The target was a DUF427 domain-containing protein from Actinomycetes.

Target sequence: MDALRSHRHVRIELDDVLLAETECPVLLFETGLPTRYYIDRTDIDFSHLKPSPTQTICPYKGITSGYWSVEIGERLHPDLAWTYRHPTISVVEIAGMVAFYNEKLDIYVDQALLSRPSTHFG

Starting antibody Fv, with its heavy (H:) and light (L:) chains each numbered sequentially: VH: QVQLVESGGGVVQPGRSLRLSCAASGFDVSDYRMHWVRQAPGKGLEWVALIGYDGDNKYYADSVKGRFTISRDNSKNTVYLQVNTLRAEDTALYYCARFYRSKTRGRPREDSYWGQGTLVTVSS VL: QSVLTQPPSVSAAPGQMVTISCSGSSSKIEKLWVSWYQHLPGTAPKLLIYDNKKLASGIPDRFSGSKSGTSVTLGITGLQTGDEADYYCGTFLFSEKRLVFGGGTKLTVL

The predicted pose of the binder on its target:
Amino acid sequence: MDALRSHRHVRIELDDVLLAETECPVLLFETGLPTRYYIDRTDIDFSHLKPSPTQTICPYKGITSGYWSVEIGERLHPDLAWTYRHPTISVVEIAGMVAFYNEKLDIYVDQALLSRPSTHFG
Amino acid sequence: QVQLVESGGGVVQPGRSLRLSCAASGFDVSDYRMHWVRQAPGKGLEWVALIGYDGDNKYYADSVKGRFTISRDNSKNTVYLQVNTLRAEDTALYYCARFYRSKTRGRPREDSYWGQGTLVTVSS
Amino acid sequence: QSVLTQPPSVSAAPGQMVTISCSGSSSKIEKLWVSWYQHLPGTAPKLLIYDNKKLASGIPDRFSGSKSGTSVTLGITGLQTGDEADYYCGTFLFSEKRLVFGGGTKLTVL
Repeated sequence: MDALRSHRHVRIELDDVLLAETECPVLLFETGLPTRYYIDRTDIDFSHLKPSPTQTICPYKGITSGYWSVEIGERLHPDLAWTYRHPTISVVEIAGMVAFYNEKLDIYVDQALLSRPSTHFG
Repeated sequence: QVQLVESGGGVVQPGRSLRLSCAASGFDVSDYRMHWVRQAPGKGLEWVALIGYDGDNKYYADSVKGRFTISRDNSKNTVYLQVNTLRAEDTALYYCARFYRSKTRGRPREDSYWGQGTLVTVSS
Repeated sequence: QSVLTQPPSVSAAPGQMVTISCSGSSSKIEKLWVSWYQHLPGTAPKLLIYDNKKLASGIPDRFSGSKSGTSVTLGITGLQTGDEADYYCGTFLFSEKRLVFGGGTKLTVL
């Protein structure tokens, strides 16, 4: 499991609504998972993000300290984003950053749309 | 209010050099990508160069690579374009411009700011 | 081979409507976020539209942007003689860290 600071352009949308856009993501490479793009909170449009009580535990990253659902118009997309305020020391680079499920929204990296991966998350 | 003022253009012979300046006010040039864009007589807009945040990342159009150098002096809030080995095809009105948001934040901005341009004429 | 292709000219009478296209020509670019600029004689270029369809601050809503596939369109309704200008589309190519303009479109208002 490797965390890499990057200068690639990352833009995240759902239903053509901008959720996040950065040129300084942290890329987290995990065996058996798609690359997750961790984004500084200052690069996120929280006006579409609603806090969720969901919590998950990863033996390698730790316990999530937050989840968000995404609301666009009247439609709510549950639990699409998460954060680790206190991740394990091996991935301290992601602390306080927000990641989104690649499986459920549109992620553009250097203007190329990523294929949505098939995982047990959907 | 944001303002960009270019200077340093003039009439020069081929092979000579000029230093163009872009004095900025209303923002810190270190917080933005800063660009030079030129327009030759009767031609369209051509991007020339950019200097990234903090001044370390510099990118050039192929037509000027190796001859032009972009730089920044944060204490003077000024961007420079050193234009060397000038050719007739470098004759143009040179604009300084700011397009995108500050620093490494990638969200698109709703604005752009351009100066009035400085004219470079390369003539024998 | 320009990354962005525009028609060289368009014309219409005052009060009419025109559209100006901007097409991506590179197979390596799947998504463009295009800005439109008006360049009036004797002035600096002025931003009209950004992010394909968002109206820039202070620009009247008779200017509009739309997108279909890799093509983006500037629309101008209620043409005025003051709209006679050159119009450019532009986009930033993040993988190459360079700004690209289309060749420009000259609008003539008859």

Every structure and outcome described here was computed, and none was measured.

The first trial paired L:K31T with L:F94Y, and the change seemed to help predicted binding. In CDR-L1, L:K31 had rested against the target's Y108 and made a backbone-to-backbone hydrogen bond with Q111 (residues without a chain prefix are the target's). Threonine stayed against Y108 but bonded to the Q111 backbone through its side chain, while neighbouring L:E30 lost its hydrogen bond to the L113 backbone. In CDR-L3, L:Y94 kept the phenylalanine's contacts, lying against H9, E23 and Q111 with its backbone bonded to Q111. The added hydroxyl may have suited these polar surroundings, though neither replacement was tested alone. Both entered the running best.

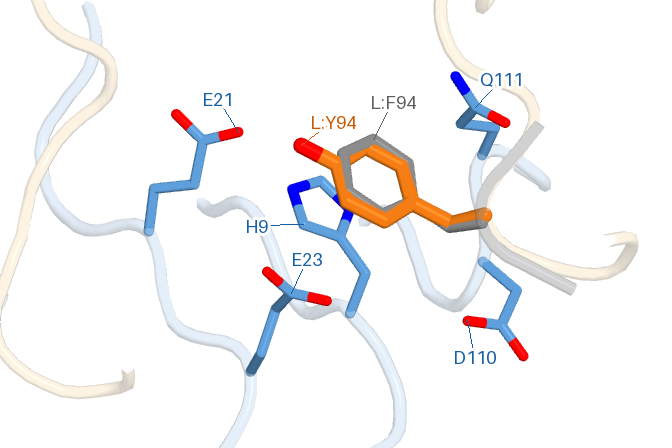
L:F94Y near H9, E23 and Q111, with the old side chain in gray, the new one in orange and target residues in blue. Each close-up shows one of several predicted models, with close polar atoms joined by dashes; the text follows the consensus of the predictions, so the two can differ.

In trial 2, H:S102T, H:T104N, H:G106S and L:Y94E were predicted to reduce affinity sharply compared with the running best. No reliable pose emerged, so only the old contacts offered clues. In CDR-H3, H:S102 had grazed E23, H:T104 had rested on C24, and H:G106 had brushed D43. L:Y94E removed a well-seated ring and put a negative charge where it could repel E23, making it a plausible cause. The set was discarded.

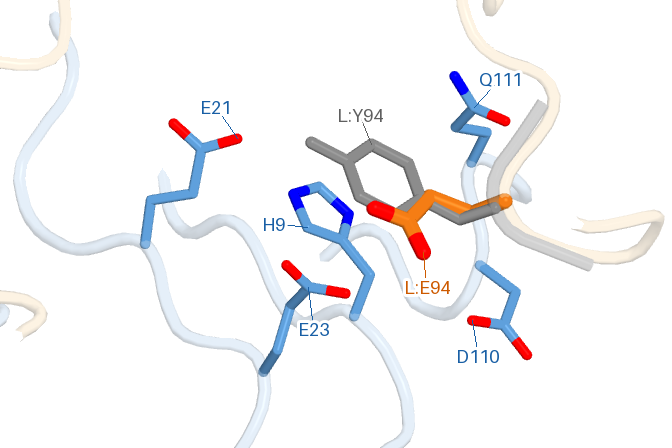
L:Y94E overlaid on the earlier pose, near H9, E23 and Q111.

Trial 3 introduced H:R33D, H:T104L, L:T31R and L:K97D; the modelled binder now bound far less readily and had no dependable pose. H:R33, in CDR-H1, had formed a salt bridge with E23, and L:K97 had lightly touched H7 and E23, so the aspartates reversed both charges beside an acidic residue. Arginine may also have fitted poorly in the place of L:T31 against Y108 and Q111, while leucine altered the residue touching C24. The effects could not be separated, and none of these replacements was kept.

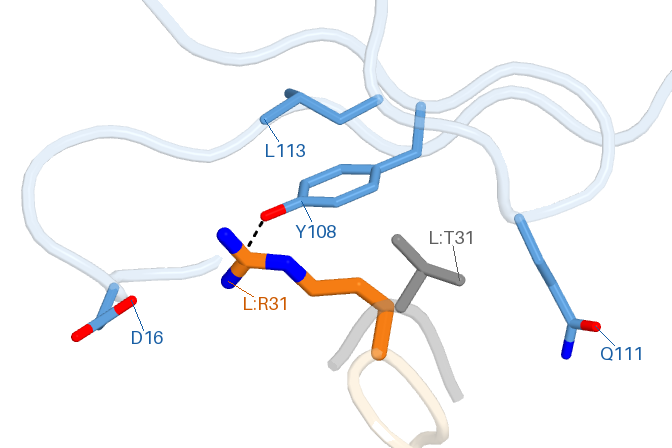
L:T31R with the target's Y108, Q111 and L113.

Trial 4 combined H:R33Q, H:R107V, L:W33Y and L:K54M, which seemed to hurt predicted binding badly. The complex could not be placed with confidence. L:W33 had spread its indole across R11, Y108 and Q111, a surface that tyrosine's smaller ring might not cover. The heavy-chain replacements removed the charge pairing with E23 and slight contacts with D43 and D45. Methionine should have relieved the repulsion between L:K54 and R11, but any such benefit was hidden. The running best stood.

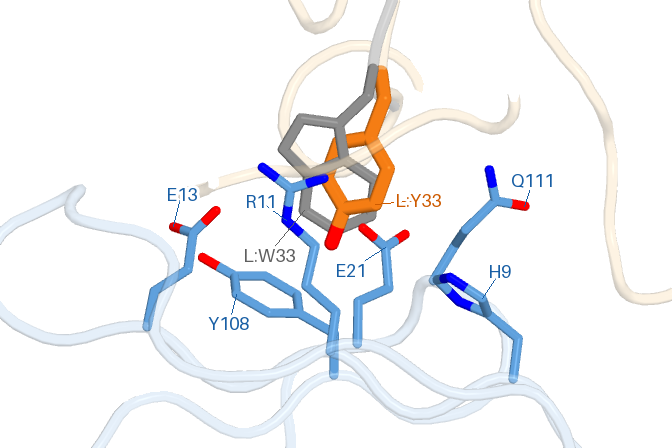
L:W33Y overlaid on the earlier pose, beside R11, Y108 and Q111.

In trial 5, L:L32T with L:Y94L was expected to weaken affinity greatly, again leaving no trustworthy pose. L:L32 had only skimmed Q111, whereas L:Y94 had lain against H9, E23 and Q111. Leucine brought no charge, so this result suggested that the flat ring itself mattered at L:94, although the threonine could have disturbed CDR-L1. Both were dropped.

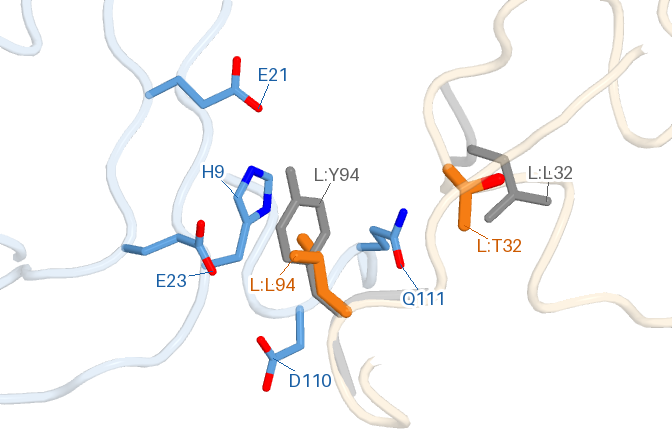
L:Y94L and L:L32T overlaid on the earlier pose, with H9, E23 and Q111.

With H:R33D, H:R107G and L:T31N in trial 6, the binder was predicted to bind about as readily as the running best. The pose shifted, and neither new heavy-chain residue held a lasting target contact. L:N31 stayed against Y108 and hydrogen-bonded with Q111 through both backbone and side chain, as a small amide can. The H:R33 salt bridge to E23 was therefore dispensable in this setting, perhaps because asparagine compensated, and its loss alone was unlikely to explain trials 3 and 4. Nothing was carried forward.

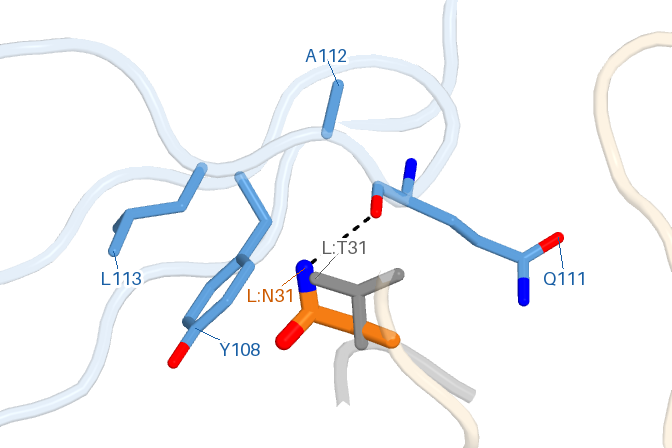
L:T31N beside Y108, Q111 and A112.

Trial 7 made H:S102A, H:G106M and H:R107G, which seemed to do little to predicted binding. The old residues had only brushed E23, D43 and D45, and their successors made no persistent contact. These CDR-H3 positions apparently contributed little in this pose, and the running best was retained.

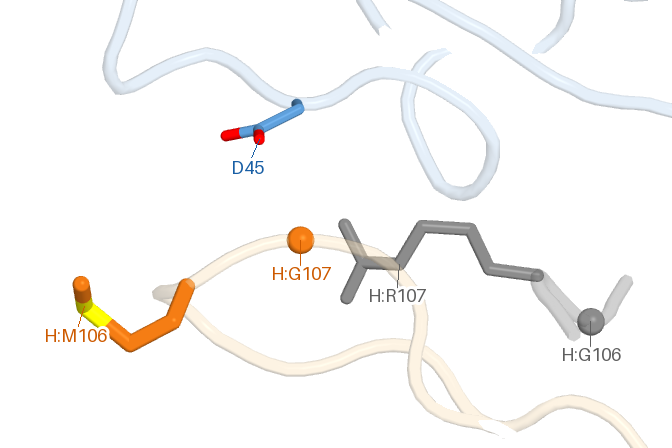
H:G106M and H:R107G with D45, the old binder overlaid on the new pose.

In trial 8, H:Y53H, H:S102N, L:D51Q and L:Y94H were predicted to lower affinity severely, and no credible pose was found. H:Y53, in CDR-H2, had hydrogen-bonded to E23, which H:S102 also grazed. L:D51, in CDR-L2, had sat near the like-charged E21 but formed a salt bridge with R11, which neutral glutamine could not reproduce. Histidine at L:94 offered a ring, but a smaller, more polar one. Any of these differences could have mattered, and the set was rejected.

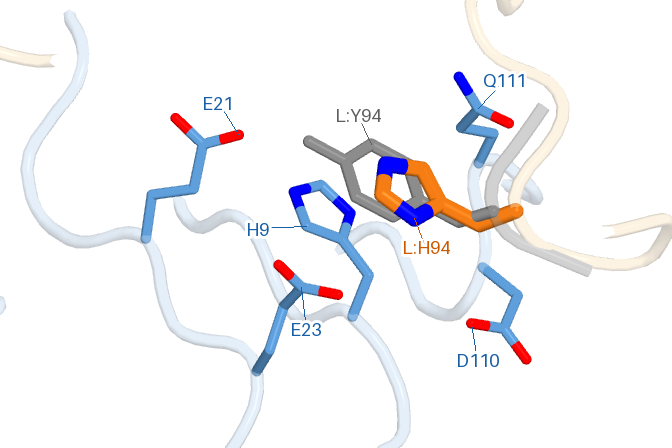
L:Y94H overlaid on the earlier pose, near H9, E23 and Q111.

Trial 9 brought L:F92Y and L:Y94N; the computed binder now engaged the target much less readily, with no settled pose. L:F92 had bonded to Q111 through its backbone, which tyrosine could in principle also do. Asparagine, however, could hardly replace the broad face of L:Y94 against H9, E23 and Q111. Every departure from phenylalanine or tyrosine at L:94 had accompanied a large loss, though always alongside other replacements. Neither was adopted.

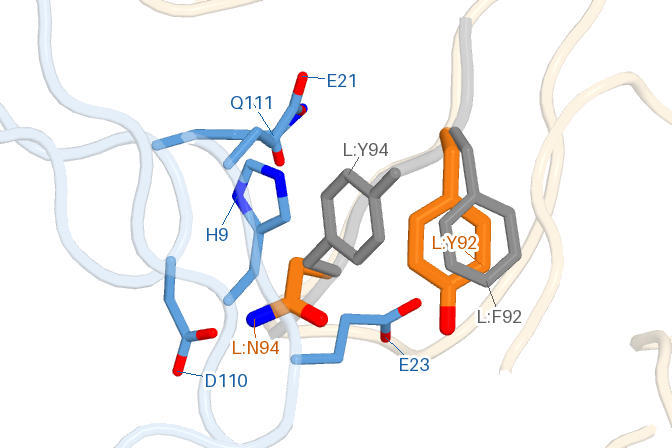
L:Y94N and L:F92Y overlaid on the earlier pose, with H9, E23 and Q111.

The H:S102K and H:P108Y changes of trial 10 seemed to hurt predicted binding greatly, and the pose became uncertain. The old contacts did not explain this, since H:S102 had scarcely reached E23 and H:P108 had no stable contact in the running best. Exchanging a rigid proline and a small serine for bulky residues may have reshaped CDR-H3. Both were set aside.

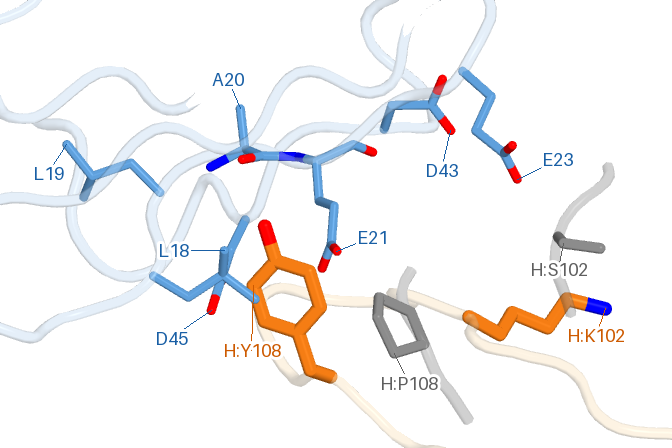
H:P108Y and H:S102K overlaid on the earlier pose, with E21, E23, D43 and D45.

In trial 11, H:T104L, L:I29N and L:E30I were predicted to enhance affinity over the running best. L:I29 and L:E30 had lacked steady contacts, but now the asparagine grazed A112 and the isoleucine packed against Q111. L:T31 switched to bonding with Q111 through its own backbone. H:L104 gave up the threonine's contact with C24 and found no regular partner. A closer fit of CDR-L1, helped by removing an acid near this acidic target, was a plausible explanation, though no replacement was isolated. All three joined the running best.

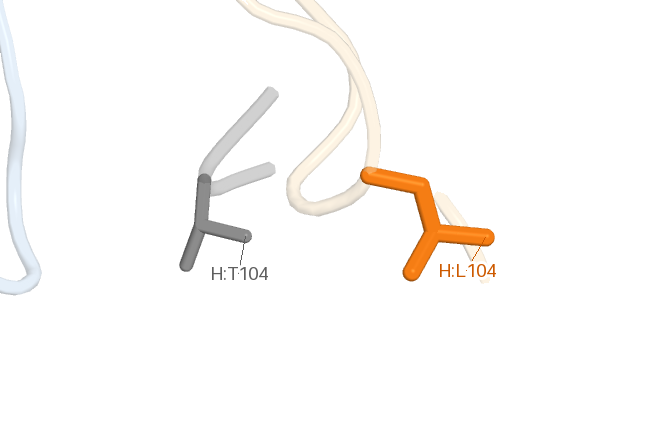
H:T104L, with the old binder overlaid on the new pose and no target residue close enough to draw.

Trial 12 introduced L:L32N and L:W33E; the binder was now expected to bind far less readily, and its position could not be resolved. L:L32 had only a marginal contact with Q111, but L:W33 had covered R11, Y108 and Q111. Glutamate might have paired with R11, yet offered none of the indole's flat surface. Together with trial 4, this pointed toward a need for a large aromatic residue at L:33. The running best was unchanged.

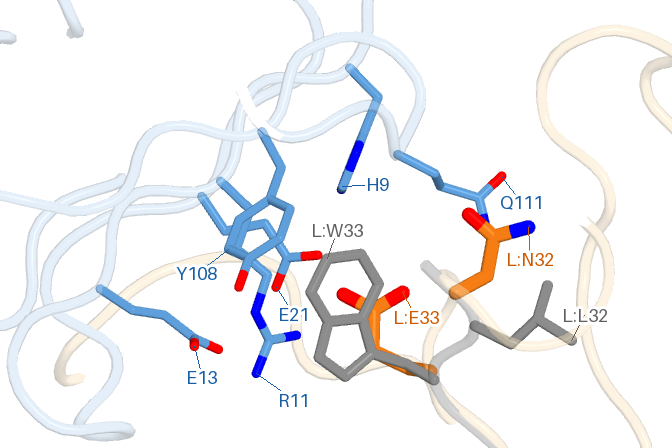
L:W33E and L:L32N overlaid on the earlier pose, beside R11, Y108 and Q111.

Trial 13 combined H:Y32H, H:F99R, H:G106R and L:V34I, which seemed to help predicted binding. None of these positions touched the target consistently, before or after. Instead, H:K103 and H:R105 came to rest against T42, and H:L104 formed a backbone-to-backbone hydrogen bond with it. The effect was presumably indirect, perhaps a repositioning of CDR-H3 or attraction between the added arginines and the acidic surface. All four were carried forward.

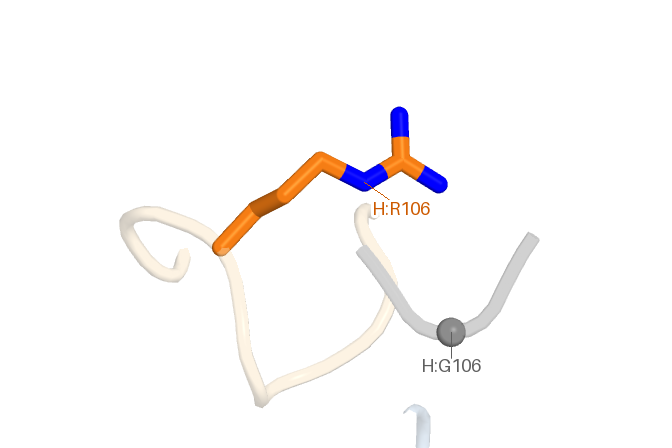
H:G106R, with the old binder overlaid on the new pose and no target residue near enough to show.

In trial 14, H:K103N, H:P108Y, L:N29H and L:L32F were predicted to reduce affinity relative to the running best. H:K103 had lain against T42 and formed a salt bridge with D43, whereas the shorter, neutral asparagine merely brushed D43. H:L104 also lost its packing against L18 and A20 and its backbone bond to T42. H:Y108 reached E21, where proline had only grazed D45, and L:W33 gained a hydrogen bond to E13. The light-chain replacements kept their faint contacts around Q111. The loosened CDR-H3 grip probably outweighed the gains, and the set was discarded.

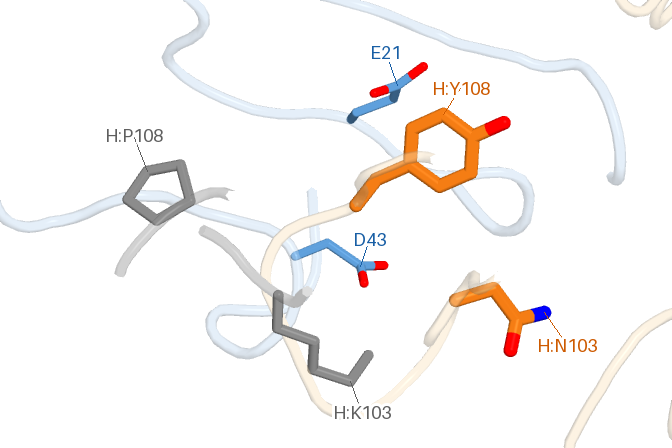
H:K103N and H:P108Y with E21 and D43, the old binder overlaid on the new pose.

The best design overall came from trial 13 and was predicted to bind far better than the start, with a confidently modelled interface. It carried H:Y32H, H:F99R, H:T104L, H:G106R, L:I29N, L:E30I, L:K31T, L:V34I and L:F94Y.

Final sequence: VH: QVQLVESGGGVVQPGRSLRLSCAASGFDVSDHRMHWVRQAPGKGLEWVALIGYDGDNKYYADSVKGRFTISRDNSKNTVYLQVNTLRAEDTALYYCARRYRSKLRRRPREDSYWGQGTLVTVSS VL: QSVLTQPPSVSAAPGQMVTISCSGSSSKNITLWISWYQHLPGTAPKLLIYDNKKLASGIPDRFSGSKSGTSVTLGITGLQTGDEADYYCGTFLYSEKRLVFGGGTKLTVL

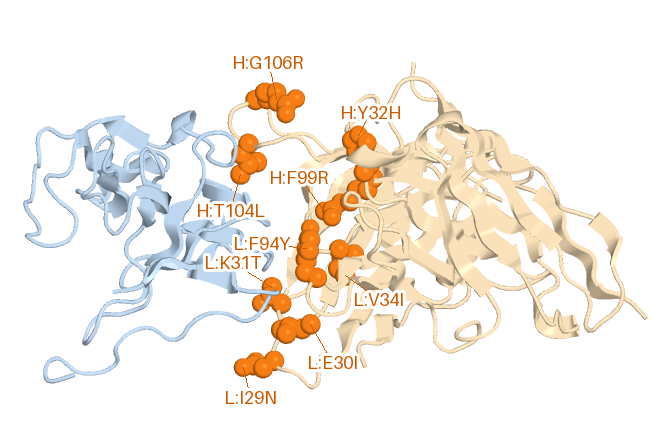
The whole final complex, with the target in pale blue, the binder in pale orange and side chains that differ from the start as orange spheres.

For this target, the predictions favored a light chain gathered around Q111. That meant tryptophan at L:33 across R11, Y108 and Q111, tyrosine or phenylalanine at L:94 against H9, E23 and Q111, and a small polar residue at L:31, such as threonine or asparagine. The best design also had isoleucine at L:30 against Q111 and A112, and aspartate at L:51 paired with R11.

On the heavy chain, the predictions favored basic residues facing the target's acids: H:K103 with D43, H:R101 with E21 and, less critically, H:R33 with E23. Hydrophobic H:L104 settled against L18, A20, E21, I44 and D45, while its backbone and that of H:R105 bonded to the loop around T42. They disfavored variants that shrank the aromatics at L:33 or L:94, removed the charge at L:51 or H:103, or put tyrosine in place of H:P108, although each of these lessons came from replacements made in combination.